The target was a rhodanese from a Chromatiales bacterium.

Target sequence: MKLKLGSKELVARAEREIETLTPGEVNERIGKEDVLLIDVRDYRELKKEGKIAGSINVPRGLLEFWIDPDSPYYKDFFDQAEEIIFHCALGLRSALAAQTVRKMGFENVSHMGGGFSQWVEDIGQVESVEK

Starting nanobody (VHH) binder, numbered sequentially along the chain: DVQLVESGGGSVQAGGSLRLSCAASGRISDFKILAWFRQAPGKEREFVVAIWLKIDMTSYADSVKGRFTISVDNAKDTVYLQMNSLKPEDTAVYYCAASRNYGLLESAFQYWGLGTQVTVSS

Computed backbone of the complex, before any changes:
Amino acid sequence: MKLKLGSKELVARAEREIETLTPGEVNERIGKEDVLLIDVRDYRELKKEGKIAGSINVPRGLLEFWIDPDSPYYKDFFDQAEEIIFHCALGLRSALAAQTVRKMGFENVSHMGGGFSQWVEDIGQVESVEK
Amino acid sequence: DVQLVESGGGSVQAGGSLRLSCAASGRISDFKILAWFRQAPGKEREFVVAIWLKIDMTSYADSVKGRFTISVDNAKDTVYLQMNSLKPEDTAVYYCAASRNYGLLESAFQYWGLGTQVTVSS
């Protein structure tokens, strides 16, 4: 099978459309009650490496169904969000997530560049996930 | 404080080639993204190509894909743009840009050169 667009190009196209925040910028915003920080990693990544305090795990493969109020899978923690910031491990999956949610009609969306890896380097705050 | 200086612009006939250089006054390895943008007369500045230095990823605008190649020489702190099969539509001022952060919106770039003119005649 030959793809017309590879994953690297999809990420680059997403980043030409959506805002990319540094970990420092994310850290300044996540203290606000109407800002939702969404971790699109697989839950096993959270268990292994920890999470950013206050983040909510919405695995990338479930996002479109959990954020849609007309879906039977809708999660009501989206009700209060006026700003949504996505992150993943390296900032690749989250670029695609942000682009998708913007296409679905939520305009105030961004993602964290460099992902959890860059967060650990720049900020260093990590919360263990209970088993 | 880093300065970027472009060179290598000029006039060529359609089908020709040019190689642009962008010399940095500091170490380019300190940046996360290096890019070229261009601005044609009467148009907004547009993305041409970027390279993510840490993950060796590149992305080209559709209009230049297959004709342009970005490369980096860390020893000389210089980024290049090889432009082949040039078209009159490629006529523009070409700007080198660099960022210590991720993101490809123009606002993501903190460092810009003054630009170099490329003119492609039919």

All structures and effects were computed predictions, and none was measured in a laboratory.

The first candidate carried the CDR2 mutations W52E and S59R. Binder W52 had rested on target A12, and S59 had hydrogen-bonded to target E9. Predicted affinity fell sharply, and the starting design remained the current lead. No reliable pose emerged, but a carboxylate was probably a poor partner for the alanine methyl group.

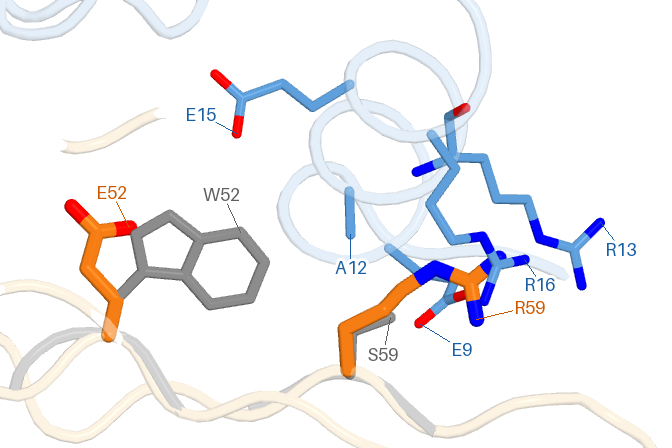
W52E and S59R overlaid on the earlier pose near target E9 and A12, with old side chains gray, new ones orange and target residues blue. These views use one predicted model apiece and draw its polar contacts as dashes; some don't hold up in repeat predictions, and the text doesn't count them.

In CDR3, Y102S and L104Y replaced a tyrosine lying against target G113 and G114 and a leucine against target A12, E15 and R16. The pair was predicted to be severely damaging. The binder could not be placed with confidence, perhaps because the larger ring at 104 did not fit against the target helix.

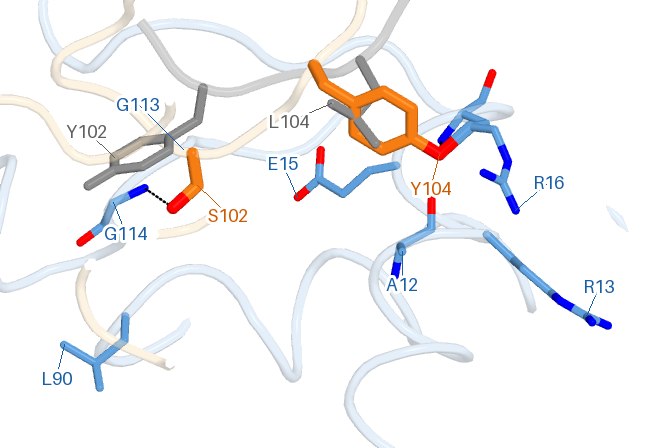
Y102S and L104Y near target A12, E15, R16, G113 and G114.

Next came I55H and M57W in CDR2, where I55 had no stable contact and M57 touched target K8. The modelled interaction got stronger, and this candidate became the current lead. H55 also lacked a stable contact, whereas W57 spread across target K8, E9 and A12. The broad indole probably helped by covering more helix, although neither mutation was tested alone.

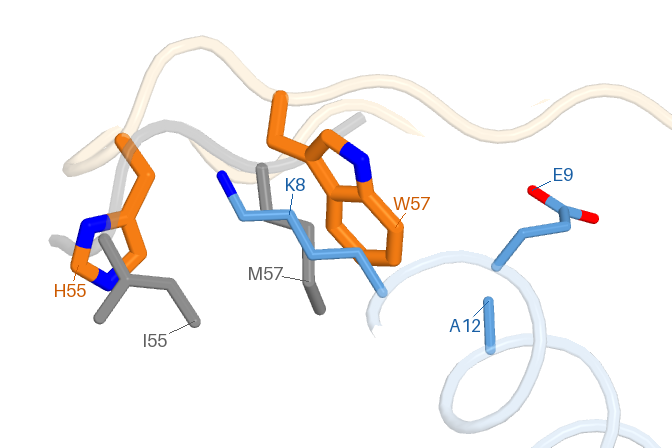
I55H and M57W with target K8, E9 and A12.

G103S, L104F and L105Y enlarged consecutive CDR3 residues. G103 had grazed target E15 and T20, L104 had met target A12, E15 and R16, and L105 had lain against target R16 and E19. By the model, this candidate was far less likely to bind. It had no dependable pose, possibly because the added bulk crowded the loop.

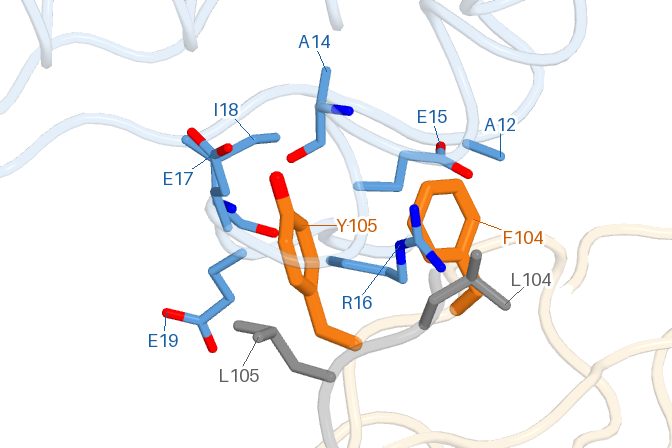
L104F and L105Y overlaid on the earlier pose near target A12, E15, R16 and E19.

N101R and L105P altered the binder's contacts with target T22 and with target R16 and E19, respectively. They were predicted to weaken binding greatly. No convincing complex formed; proline, which restricts the backbone and lacks an amide hydrogen, may have distorted CDR3.

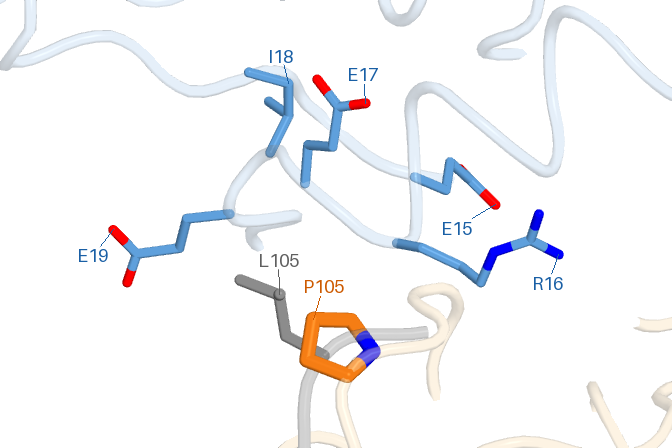
L105P beside target R16 and E19.

Y102D and L105D put acids in place of the ring on target G113 and G114 and the leucine on target R16 and E19. Predicted affinity fell. D102 hydrogen-bonded to the backbone of target G114, and D105 to the backbones of target E15 and T20, but D105 also sat against target E19. Charge repulsion and lost nonpolar surface plausibly outweighed the new bonds.

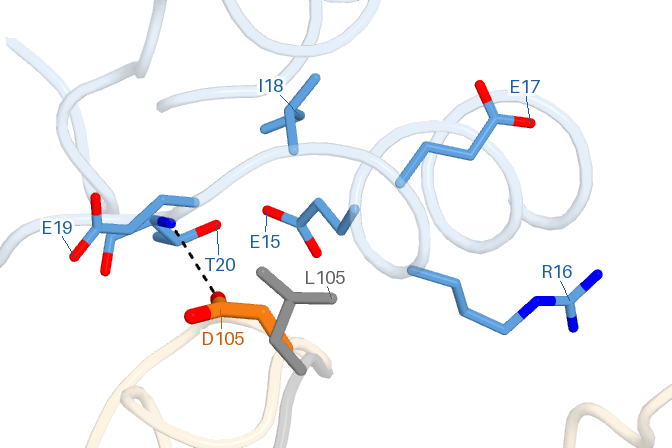
L105D with target E15, R16, E19 and T20.

Another candidate combined Y102R, at target G113 and G114, with G103T, where glycine had skimmed target E15 and T20. The modelled interaction became much weaker. The pose was uncertain, though a branched threonine could have been hard to accommodate in place of a small, flexible glycine.

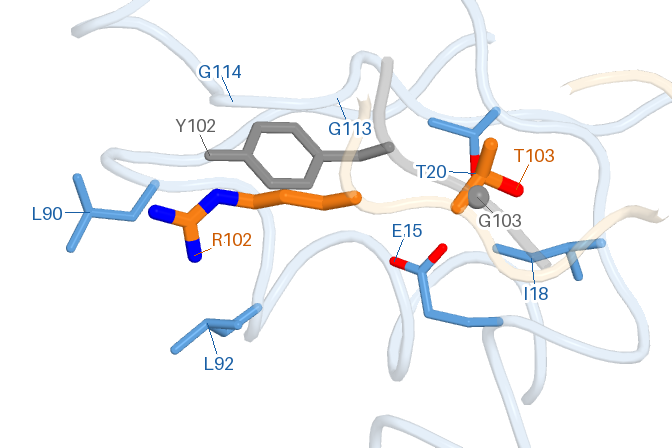
Y102R and G103T near target E15, T20, G113 and G114.

S59W and L105F substituted aromatics for the serine bonded to target E9 and the leucine touching target R16 and E19. Predicted affinity dropped steeply. Without a trustworthy pose, loss of the hydrogen bond and crowding by either ring remained possible causes.

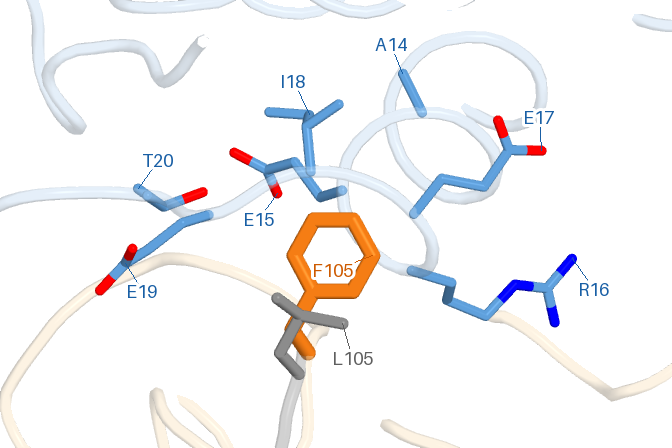
L105F overlaid on the earlier pose near target R16 and E19.

N101R was then paired with Y102Q. The asparagine had touched target T22, and the tyrosine target G113 and G114. The combination was predicted to be advantageous and joined H55 and W57 in the current lead. R101 still touched target T22, hydrogen-bonded to the target T20 backbone and formed a salt bridge with target E25. Q102 lay against target E15, T20 and G113, hydrogen-bonding to E15 and the backbones of target G91 and G114. The backbone of binder Y60 also gained a bond to target R16. The flexible polar side chains apparently reached unused partners, but their contributions were not separated.

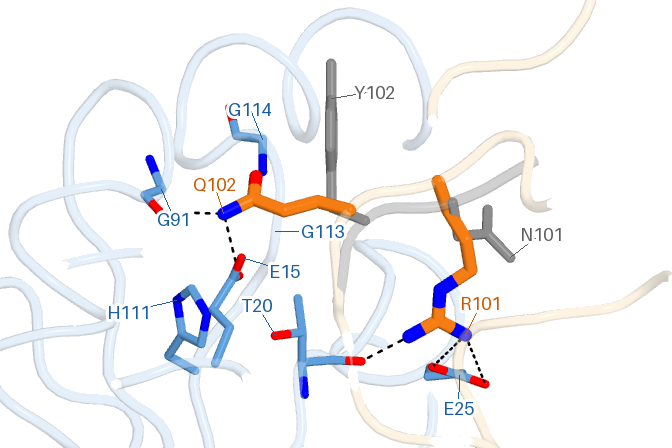
N101R and Y102Q with target E15, T20, E25, G91 and G114.

Q102Y and S107R followed, replacing the glutamine bonded to target E15, G91 and G114 and a serine that only brushed target E19. The mutations were predicted to weaken binding. R107 formed a salt bridge with target E19, but Y102 lay on target G113 and G114 without the glutamine's bonds, and binder W57 lost contact with target E9 and A12. The added ion pair seemingly did not compensate.

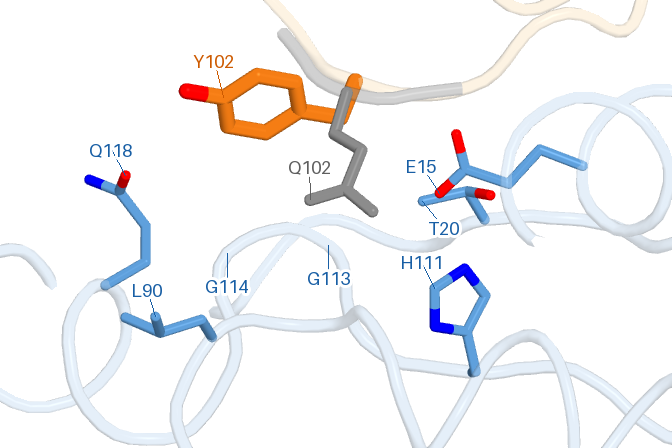
Q102Y near target E15, T20, G113 and G114.

W57L, R101T and L104Y changed the tryptophan on target K8, E9 and A12, the arginine at target T20, T22 and E25, and the leucine on target A12, E15 and R16. The model rated binding far less likely and found no reliable pose. Shortening two contact residues while enlarging another may have spoiled the fit in several places.

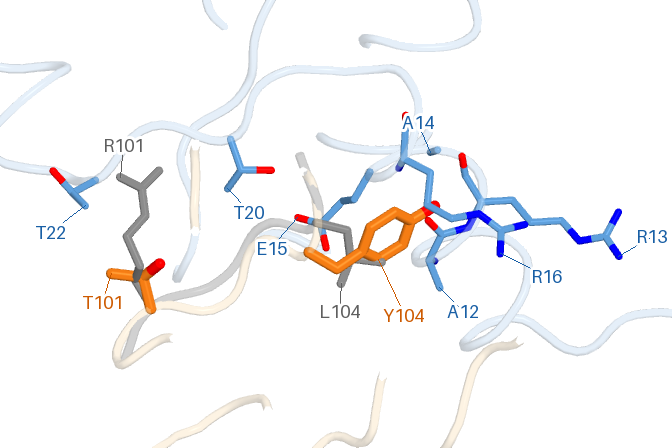
R101T and L104Y overlaid on the earlier pose near target A12, E15, R16, T20 and T22.

The next candidate carried W57M, Q102Y and L105K. W57 had covered target K8, E9 and A12, Q102 had bonded to target E15, G91 and G114, and L105 had touched target R16, I18 and E19. Predicted affinity declined. M57 touched target K8 and V11, and Y102 target G113 and G114. K105 formed a salt bridge with target E19 but approached the target's own R102. That repulsion and the lost hydrogen bonds may both have contributed.

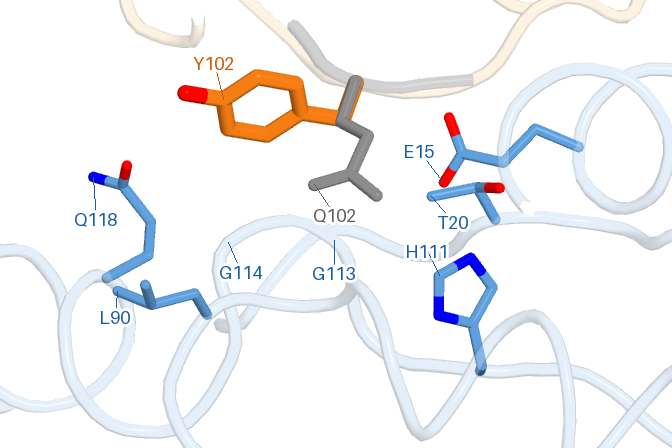
Q102Y with target E15, T20, G113 and G114.

W57L, R101E and Q102H replaced the indole on target K8, E9 and A12, the arginine paired with target E25, and the glutamine bonded to target E15, G91 and G114. Together they were predicted to be highly damaging. L57 retained only target K8, E101 only target T22, and H102 rested on target G113 and G114, although binder S59 gained a bond to target R16. Reversing the charge near target E25 was probably part of the cost.

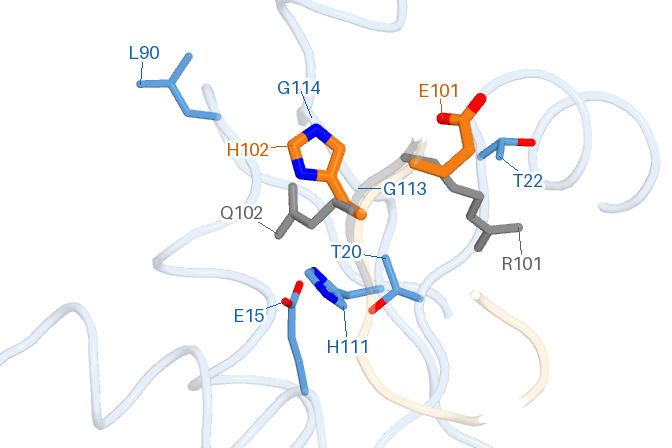
R101E and Q102H near target E15, T20, T22, G113 and G114.

Q102Y was also combined with A108N, exchanging the glutamine bonded to target E15, G91 and G114 and an alanine with no stable contact. The modelled interaction got weaker. Y102 lay on target G113 and G114, and N108 hydrogen-bonded to the target T20 backbone. Binder W57 no longer pressed against target E9, and binder Y60 lost its bond to target R16. These losses, with the glutamine's bonds, may have outweighed the gain.

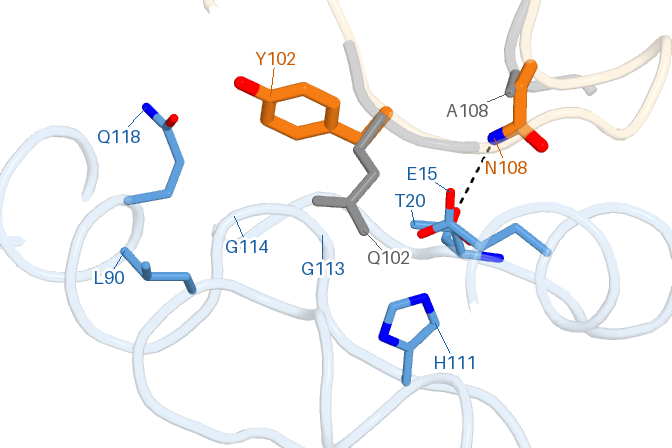
Q102Y and A108N with target E15, T20, G113 and G114.

S59Q, G103D and L104Y altered the serine bonded to target E9, the glycine near target E15 and T20, and the leucine on target A12, E15 and R16. Predicted affinity fell far below that of the current lead. The pose was unresolved, but D103 may have repelled target E15 while Y104 crowded the helix.

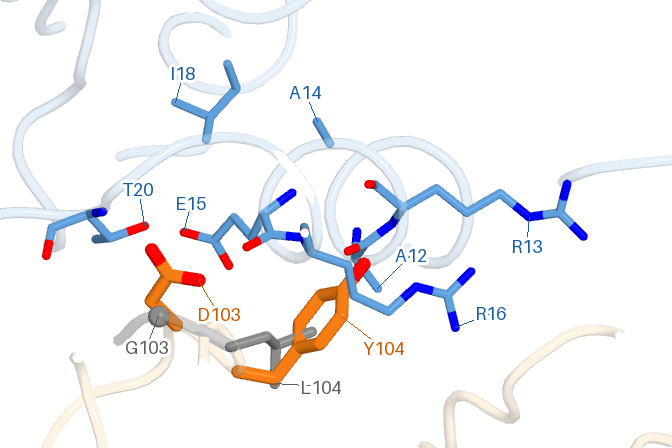
G103D and L104Y overlaid on the earlier pose near target A12, E15, R16 and T20.

W57Y and L104F changed residues that shared target A12, with W57 also touching target K8 and E9, and L104 target E15 and R16. They were predicted to weaken binding drastically. No credible pose remained, as with earlier aromatics at 104, suggesting a shape mismatch there, though the smaller ring at 57 could also have mattered.

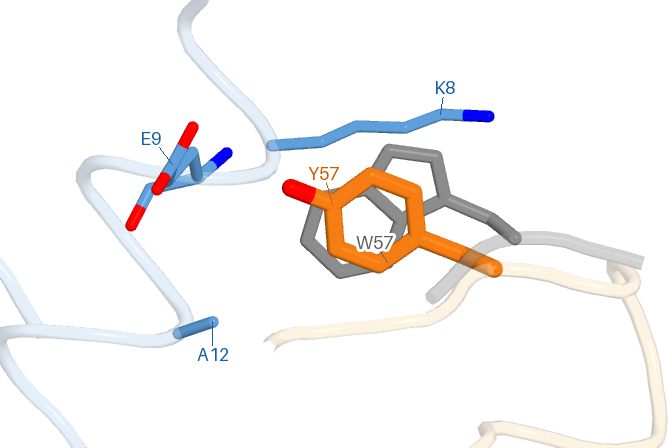
W57Y beside target K8, E9 and A12.

R101Q, Q102N and L104D replaced the arginine paired with target E25, the glutamine bonded to target E15, G91 and G114, and the leucine on target A12, E15 and R16. Binding was much less likely by the model, which could not position the nanobody reliably. The shorter side chains may have missed their partners, and aspartate probably suited the leucine's site poorly.

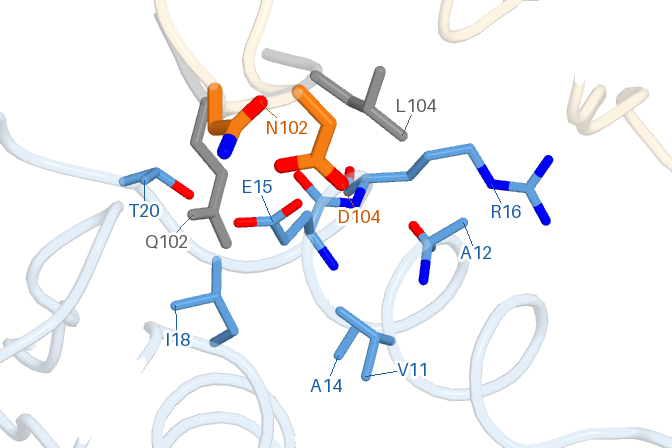
Q102N and L104D overlaid on the earlier pose near target A12, E15, R16 and T20.

A further candidate joined W52L to Q102Y and A108N. W52 had rested on target A12, Q102 had bonded to target E15, G91 and G114, and A108 had lacked a stable contact. Predicted affinity rose, making this the current lead. L52 only grazed target E15, Y102 lay on target G113 and G114, and N108 bonded to the target T20 backbone. Binder W57 lost target A12 but hydrogen-bonded to target E9, while the backbones of binder H55 and L104 gained bonds to target K8 and the target E15 backbone, respectively. Because Q102Y and A108N without W52L had lowered predicted affinity, W52L made the difference in this setting. The smaller side chain perhaps let neighbouring residues settle against the helix.

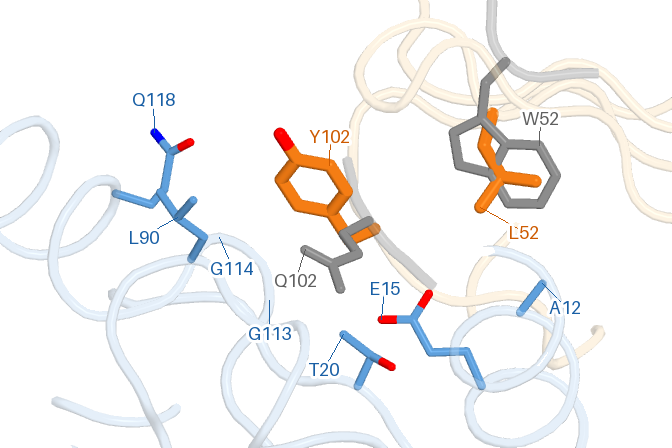
W52L and Q102Y with target A12, E15, G113 and G114.

This candidate was the best overall, with predicted affinity far above that of the starting design. It carried W52L, I55H, M57W, N101R and A108N, and position 102 had returned to tyrosine.

Final sequence: DVQLVESGGGSVQAGGSLRLSCAASGRISDFKILAWFRQAPGKEREFVVAILLKHDWTSYADSVKGRFTISVDNAKDTVYLQMNSLKPEDTAVYYCAASRRYGLLESNFQYWGLGTQVTVSS

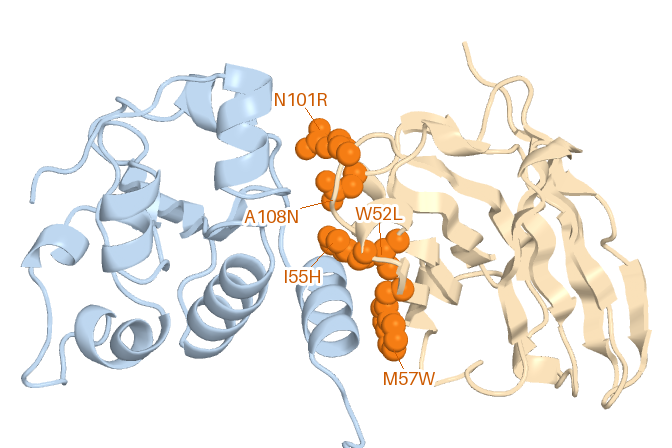
The final complex, with the target pale blue, the binder pale orange and side chains differing from the start as orange spheres.

The predictions favored a binder that followed the target's helix closely, with tryptophan at 57 over target K8 and E9, a small hydrogen-bonding serine at 59 by target E9 and R16, and leucines at 104 and 105 along target A12 to E19. Framework F47 rested on target R16, and binder D62 paired with target R13. Beyond the helix, they favored arginine at 101 to reach target E25. Binder position 102 accepted glutamine or tyrosine by target G113 and G114, with tyrosine doing best alongside leucine at 52 and an asparagine at 108 bonded to target T20.

The predictions disfavored aromatics or aspartate at binder position 104, replacement of G103, larger residues at 59, acids at 52 or 101, and aromatic, charged or proline residues at 105. Salt bridges to target E19 did not rescue the candidates that formed them. Each of these cautions rested on combined mutations, so none established the cost of a single residue.